# Sequence changes in a minibinder against PhnH

The target was the phosphonate C-P lyase system protein PhnH from Desulfovibrionaceae.

Target sequence: MSDQQCSRLSWTDPVGQAQQVFRLALTALSRPAQAHTFEPGPVDAAADELPAGLSPELAALALALCDNETTVWLAPGLDTEDVRTWFRFHCGTVLVAEPDRAAFAFVPGVEALPDLCCFHQGEAEYPDRSTTICLGGVEERETAAITASGPGIVGNCDFSCRMPAGFLAQWQRNHEQFPLGVDMLLCGPGRLTGLPRTTCLSPAADEVSQCM

Starting binder sequence: NESSEKEEKKQWAKFLAKKFARWYKRRNGLSDDDFDIDDFLDDDDDDDDDDDEELREKLSFLREAFDDILSDYN

In silico complex, binder last:
Amino acid sequence: MSDQQCSRLSWTDPVGQAQQVFRLALTALSRPAQAHTFEPGPVDAAADELPAGLSPELAALALALCDNETTVWLAPGLDTEDVRTWFRFHCGTVLVAEPDRAAFAFVPGVEALPDLCCFHQGEAEYPDRSTTICLGGVEERETAAITASGPGIVGNCDFSCRMPAGFLAQWQRNHEQFPLGVDMLLCGPGRLTGLPRTTCLSPAADEVSQCM
Amino acid sequence: NESSEKEEKKQWAKFLAKKFARWYKRRNGLSDDDFDIDDFLDDDDDDDDDDDEELREKLSFLREAFDDILSDYN
């Protein structure tokens, strides 16, 4: 059966690809906690030669969101010469050594995600300057007895991304510091989930919503 | 009740727009004088001025995205 719909992130149309990915990232943040189909495909002519560790999903987010005035932090596993060269060549970004100086952070998998407090939390007058964390390699399932609620969610919904131990406590602190805090884009093969600081996460066995 | 939910949606849309607005301005050649995100999202019925069709086209993409966000909560 035919499958191709209309979307086409093609490596020969980088402007169109960037607009589509930007809109998808915005949609994922506006309808948080649920997975959105995200099949970026190669975003440049040499996409099948992405540097080791950089997934197509993270590359697409970088191409759509980052430019020469964007500070970028690369987590362990991505902070290699090949990946740095890729970011400088394709995005023109300013790479920073500290996560609290980053507008965007790219993290290749949950095992490389530092405590959320290590990122830039924003400022009282400019809470939007906080870090957006792009986390790759996220698997979606298995146990996920976690409930999400907040703006963009009707009632509540299941949050099925597998996150590291201790993440719920970190996220609760992040949520409680609104309007400060960080936001996350969680990606795996073909999937993108947004987690803005306004989203409350709680264990399903603990039904108490902690949306503030 | 309904107006309280609309205020939360507006505040959240402003938050998202502010998160990306400085990046969007730069990618599209806009300055703070060309485009003020707070005015753009306040009340939604804004000004408009007008003569600059290229600017209006660039802004229409962003406005459509946020209108979709607001309408999708129903």

All structures were computer models, and the effects on binding were predicted from them rather than measured.

## 1. R27→K + D72→I

The R27→K + D72→I changes were predicted to strengthen the interaction with the target. On binder helix 3, D72 had formed a salt bridge with target R31, whereas isoleucine lay against target S30, P151 and G152. On helix 1, K27 lacked the arginine's hydrogen bond to the target L63 backbone. The new nonpolar contact may have outweighed these polar losses, and this mutant became the working design.

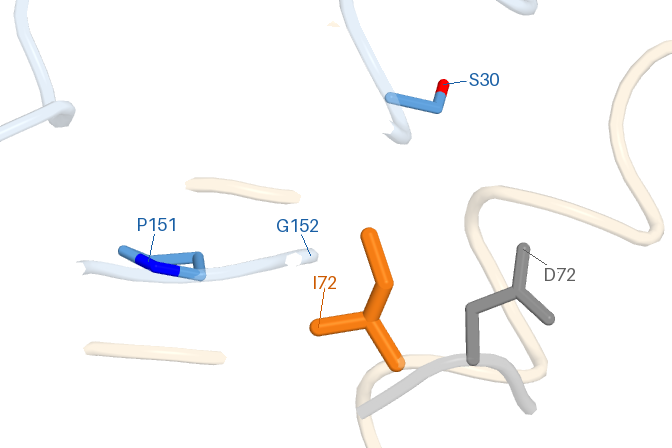
D72→I near target S30, P151 and G152 (blue), with the old side chain gray, the new one orange and the old binder laid onto the new pose. These views use one predicted model apiece and draw its polar contacts as dashes; the text counts only contacts that most of the models share.

## 2. F15→I + F20→L + Y24→F

The F15→I + F20→L + Y24→F mutant showed better predicted binding and was carried forward. All three changes lay on helix 1. I15 kept the contacts with target P127 and D128 and added F178 and P179. L20 stayed against target F22 and L26 but gave up L29, while F24 met target F22, where tyrosine had only grazed Q19. Better coverage of these nonpolar patches plausibly helped, although no single change could be credited.

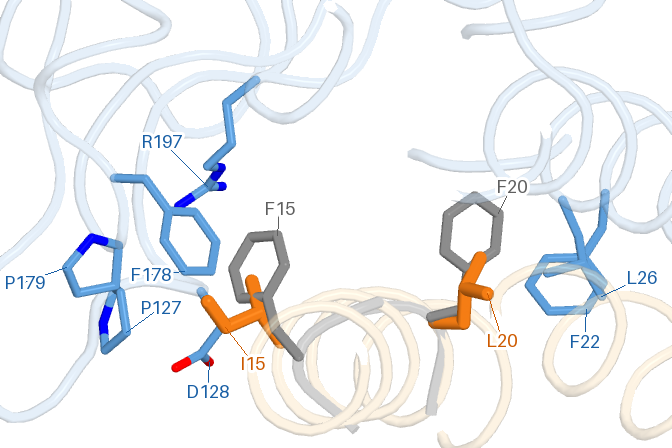
F15→I and F20→L with target F22, L26, P127, D128, F178 and P179.

## 3. E8→Y + R26→Q + Y73→F

The affinity of the E8→Y + R26→Q + Y73→F mutant was estimated to be higher than that of the working design, which it replaced. On helix 1, Y8 reached target P151 and T198 as well as F178, while Q26 gave up a salt bridge with target E69. On helix 3, F73 settled against target S30, P151 and G152, where tyrosine had made no lasting contact. Aromatic rings often sit well against proline, which may explain the gain.

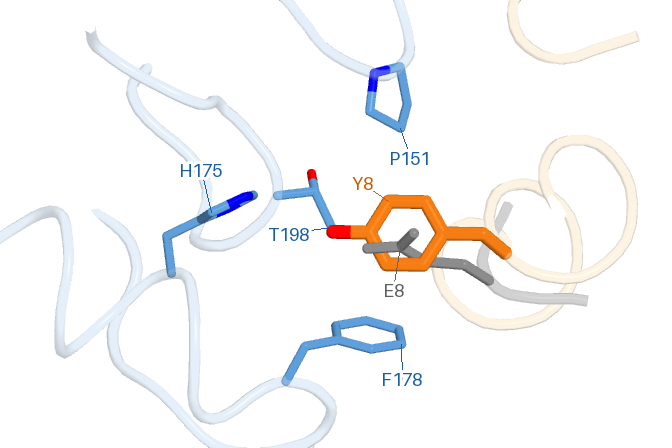
E8→Y with target P151, H175, F178 and T198.

## 4. Q11→H + E64→N

All told, the Q11→H + E64→N mutant was predicted to bind about as well as the working design, and it was not kept. On helix 1, histidine added target P179 to the existing contact with F178. Binder position 64 only brushed target R23 with either side chain, so its charge may have mattered little.

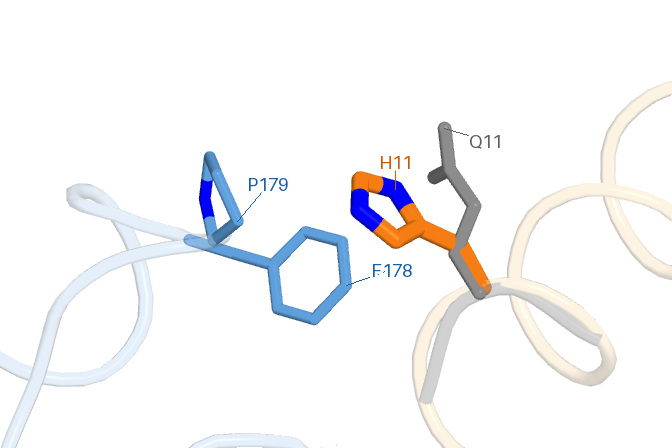
Q11→H beside target F178 and P179.

## 5. F24→Y + L30→I + I72→V

With F24→Y + L30→I + I72→V applied, binding was expected to persist essentially unchanged. Y24 still rested on target F22, and binder loop position 30 stayed off the interface. The shorter V72 retained target R31 but lost S30, which binder L16 picked up. These conservative changes appeared to be tolerated, but none was adopted.

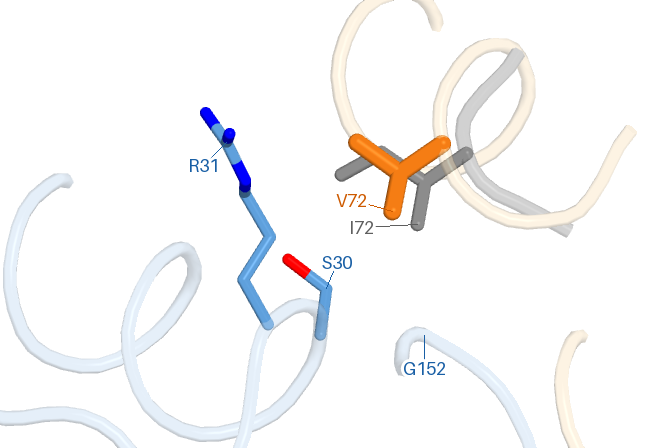
I72→V with target S30, R31 and G152.

## 6. I15→Q + R22→G

After I15→Q + R22→G, binding was predicted to be poorer, and the working design stood. Q15 hydrogen-bonded to the target P179 backbone but lost isoleucine's nonpolar contacts with F178 and P179. Glycine removed the contact between binder R22 and target R129, along with their possible charge repulsion. Either the lost packing or a destabilizing glycine in helix 1 could have been responsible.

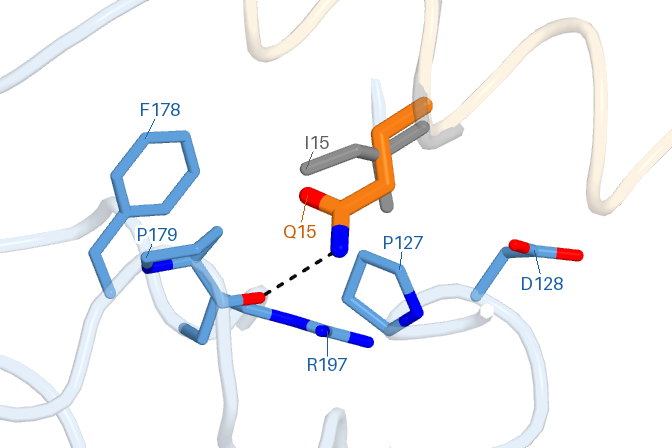
I15→Q with target P127, D128, F178 and P179.

## 7. L16→S + Q26→H

The L16→S + Q26→H changes were predicted to weaken the interaction greatly and were discarded. In the middle of helix 1, L16 had rested against target L29, whereas the small, polar serine made no stable contact. H26 gained closer contact with target D67, but binder R22, I72 and F73 all lost contacts. Removal of the leucine pairing was the likelier cause, though it was not tested alone.

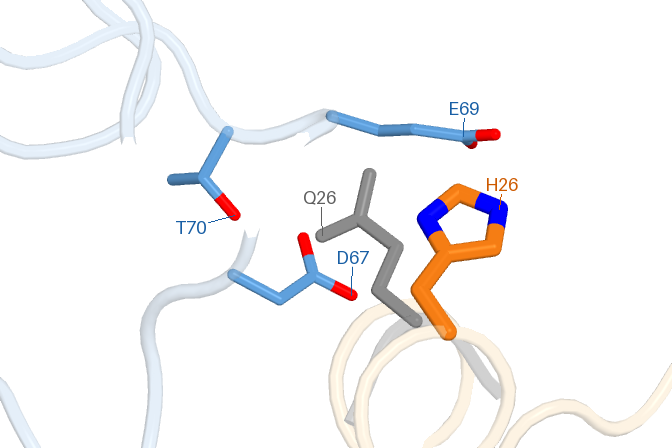
Q26→H with target D67, E69 and T70.

## 8. Y8→Q + L20→V + F73→H

The Y8→Q + L20→V + F73→H mutant showed poorer predicted binding and was set aside. Q8 kept target F178 but lost P151 and T198, and H73 kept target P151 but lost S30 and G152. V20 still reached target F22 and L26. This pattern suggested that the surface around target P151 favored large, mostly nonpolar rings.

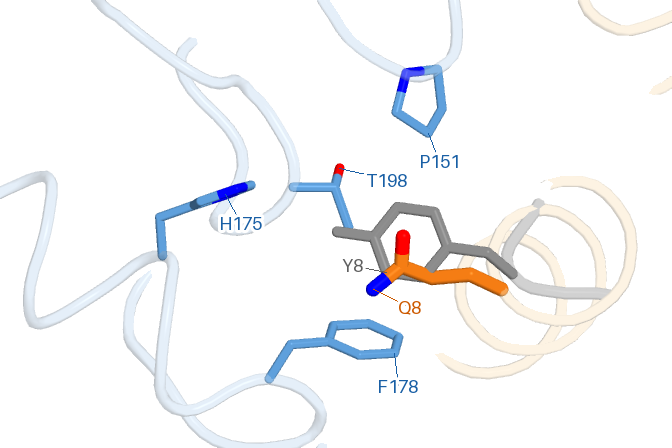
Y8→Q with target P151, H175, F178 and T198.

## 9. Q11→H + F66→L

The estimated affinity of the Q11→H + F66→L mutant exceeded that of the working design, and both changes were retained. H11 again touched target F178 and P179. On helix 3, L66 only skimmed target L26, against which phenylalanine had rested, and binder F61 lost target R23. Because Q11→H had brought no gain alongside E64→N, the histidine contact alone did not clearly explain the result.

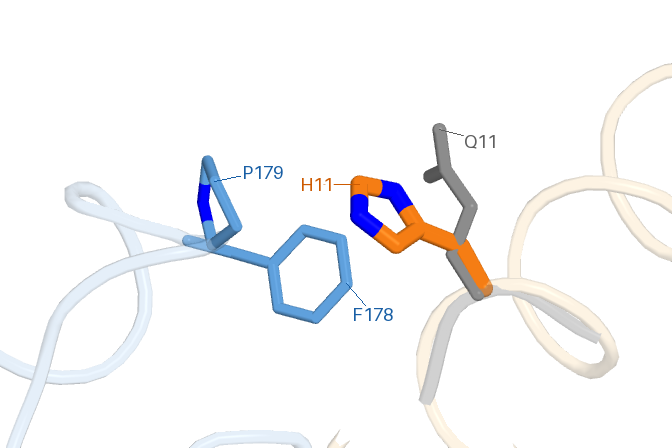
Q11→H with target F178 and P179.

## 10. Y8→M + F61→M + L62→F

Overall, the Y8→M + F61→M + L62→F mutant was computed to bind far more weakly and was rejected. M8 reached the same target residues as tyrosine. On helix 3, however, both M61 and F62 lost contact with target F22, as did F24 on helix 1. Hydrogen bonds from binder W12 to target T198 and from binder K19 to target S130 also disappeared. Disruption of the hydrophobic cluster around target F22 probably contributed.

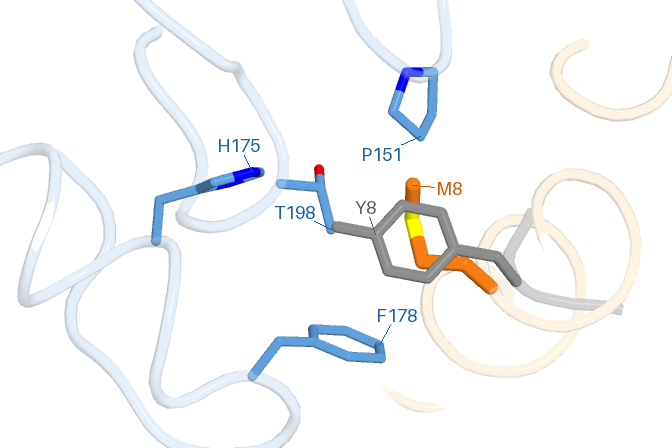
Y8→M with target P151, H175, F178 and T198.

## 11. Y8→L + L20→F + Q26→R

When Y8→L + L20→F + Q26→R was applied, binding was expected to weaken, so the working design was unchanged. L8 lost target T198, the larger F20 added target A25 and L29, and R26 made only glancing contacts. Binder W12 and K19 again lost their hydrogen bonds to target T198 and S130, respectively. Those losses had also accompanied Y8→M, suggesting that tyrosine might help seat helix 1.

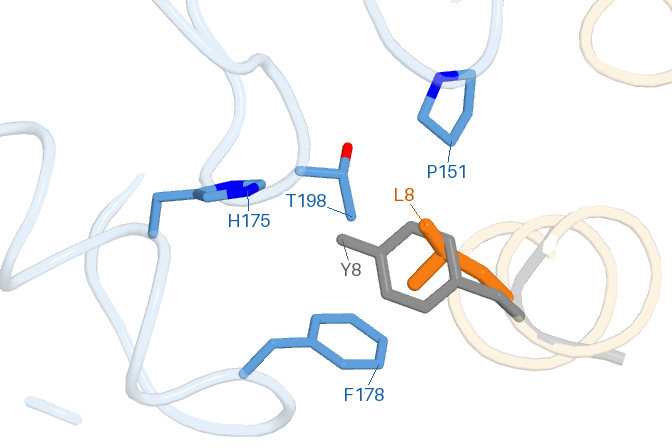
Y8→L with target P151, H175, F178 and T198.

## 12. A13→G + I69→V

With A13→G + I69→V, binding was predicted to be better, and this mutant became the working design. Position 13 on helix 1 had no persistent target contact before or after. On helix 3, valine preserved isoleucine's nonpolar contact with target L26. Elsewhere, binder W12 lost target P151. The contacts did not account for the improvement.

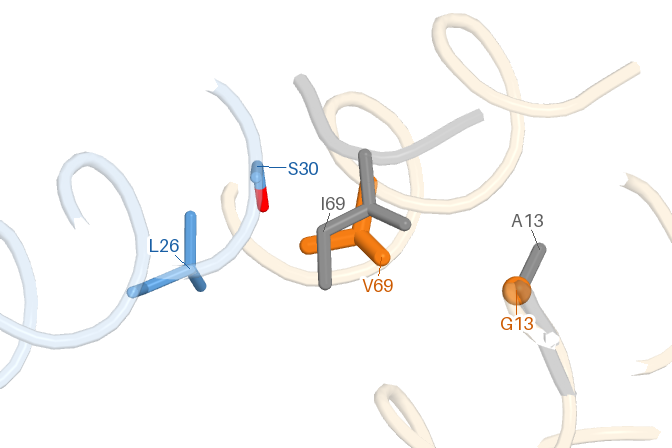
I69→V and A13→G with target L26 and S30.

## 13. S4→G + I37→V + L55→K

The S4→G + I37→V + L55→K changes strengthened the modelled interaction and were carried forward. They lay on helices 1, 2 and 3, respectively, and neither the old nor the new residues engaged the target consistently. Binder L62 lost its contact with target F22. An indirect effect on the binder's fold was possible, but the interface offered no explanation.

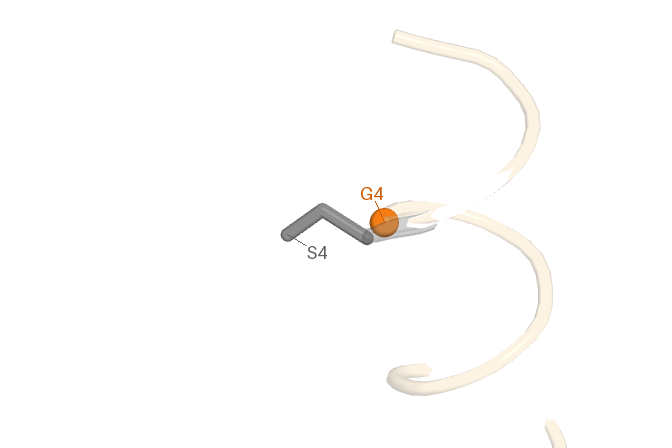
S4→G, with no target residue close enough to be drawn.

## 14. W12→Y + K27→R + D68→N

The W12→Y + K27→R + D68→N mutant showed poorer computed binding and was not adopted. On helix 1, Y12 gained a hydrogen bond to the target L29 backbone but lost tryptophan's bond to T198 and its contact with R197. Binder K27 had by now formed hydrogen bonds to the backbone of target L63 and C66, of which arginine kept only the former. On helix 3, N68 lost a salt bridge with target R23, although binder E64 formed one instead. Any of these losses could have contributed.

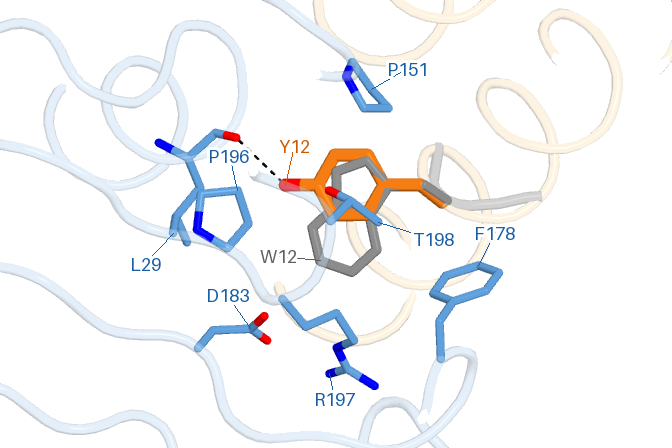
W12→Y with target L29, F178, P196, R197 and T198.

## 15. L16→E + L20→E

The affinity of the L16→E + L20→E mutant was estimated to be far below that of the working design, and it was discarded. The two helix 1 leucines had covered target F22, L26 and L29. The mutant could not be placed reliably on the target, so its contacts were unknown. Burying carboxylates against this hydrophobic patch would presumably carry a heavy desolvation cost.

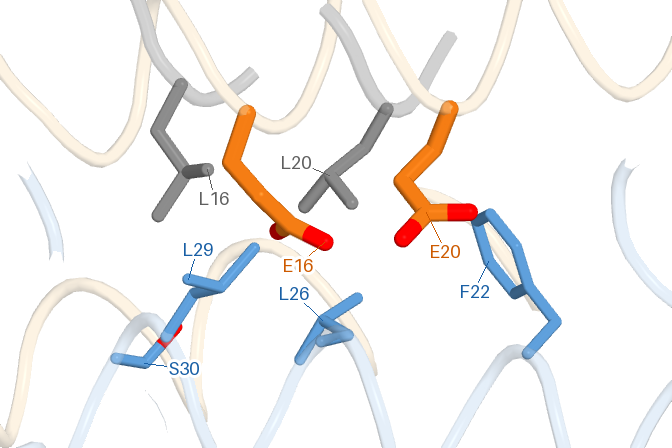
L16→E and L20→E laid onto the earlier design's pose, with target F22, L26, L29 and S30.

## 16. L16→Q + Q26→F + F61→M

Taken as a whole, the L16→Q + Q26→F + F61→M mutant was predicted to bind far more weakly and was dropped. Its position on the target was uncertain. In the working design, L16 had touched target L29, Q26 had hydrogen-bonded to target D67 and T70, and F61 had lain against target Q19 and F22. A polar group at a hydrophobic site, a nonpolar ring at a polar one and the loss of an aromatic contact were all plausible causes.

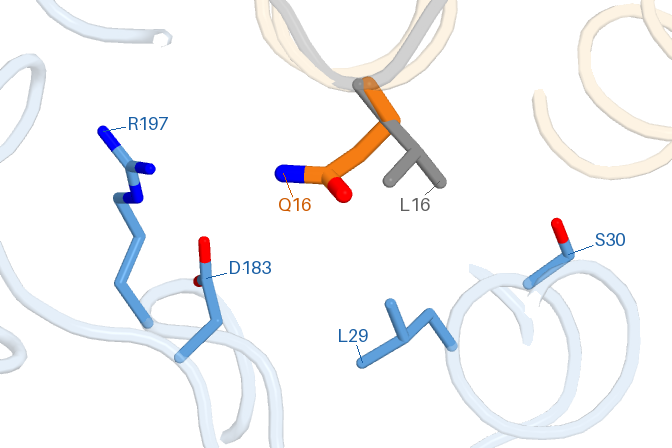
L16→Q laid onto the earlier design's pose, with target L29, S30, D183 and R197.

## 17. F24→R + F61→H

With F24→R + F61→H applied, binding was expected to weaken sharply, and neither change was kept. Both binder phenylalanines had contacted target F22, from helices 1 and 3. R24 still reached that ring and added target Q19, whereas H61 retained only Q19. Charged and polar side chains were probably poor substitutes in this aromatic cluster, even where contact survived.

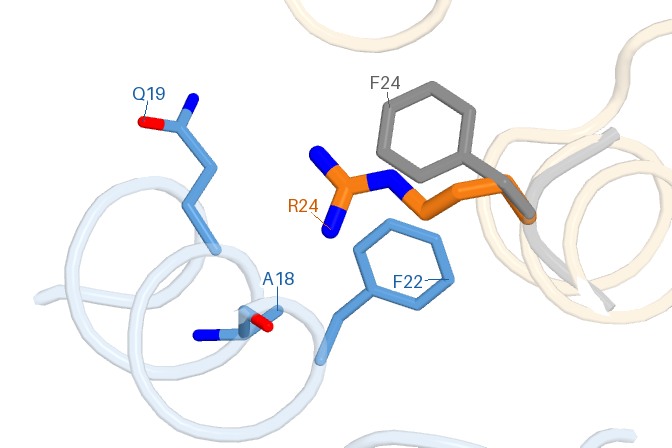
F24→R with target A18, Q19 and F22.

## 18. K19→Y + Q26→N

After K19→Y + Q26→N, predicted binding was far poorer, and the working design was retained. No dependable model of the complex emerged. On helix 1, K19 had formed a salt bridge with target D183 and hydrogen bonds with S130 and T132, despite the nearby positive charge of R197. A bulky, neutral tyrosine was unlikely to reproduce that network, and the shorter N26 may have fallen short of target D67 and T70.

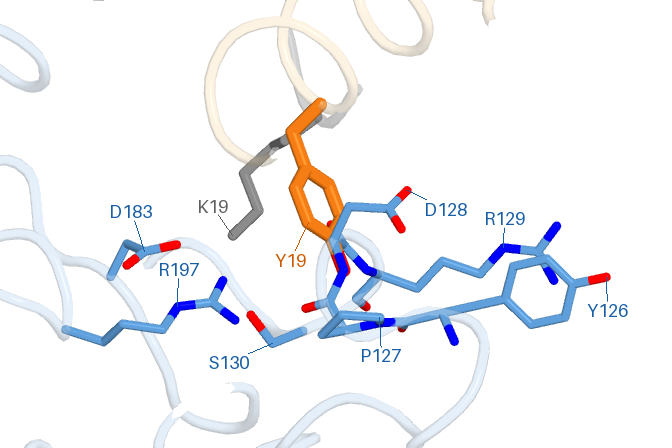
K19→Y laid onto the earlier design's pose, with target D128, S130, D183 and R197.

## The best design and the target's preferences

Mutant 13 was the best design overall, combining the changes from mutants 1, 2, 3, 9, 12 and 13. Its predicted binding was far better than that of the starting design, and its interface was modelled with confidence.

Final binder sequence: NESGEKEYKKHWGKILAKKLARWFKQKNGLSDDDFDVDDFLDDDDDDDDDDDEEKREKLSFLREALDDVLSIFN

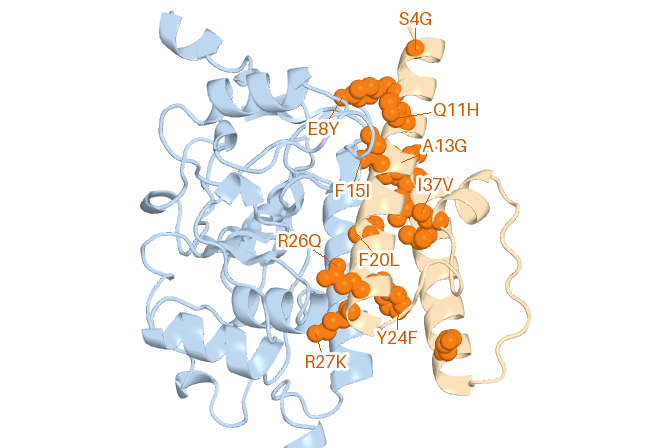
The whole final complex, with the target pale blue, the binder pale orange and side chains that differ from the start as orange spheres.

Helix 1 carried most of the interface, supported by helix 3. Because changes came in groups, preferences at single positions remained inferences. The predictions favored hydrophobic side chains over target F22, L26 and L29, supplied by binder L16, L20, W23, F24, F61 and V69. Around target P151, F178, P179 and T198, they favored aromatic residues at binder positions 8, 12 and 73 and isoleucine at 15.

The favored polar contacts joined binder K19 to target S130, T132 and D183, binder Q26 to target D67 and T70, binder K27 to the backbone of target L63 and C66, and binder D68 to target R23. Conservative changes at binder positions 24, 69 and 72 were tolerated. The predictions argued against polar or charged replacements at binder positions 15, 16 and 20, against giving up the large rings at 8, 12, 24, 61 and 73, and against replacing K19 with a bulky neutral residue.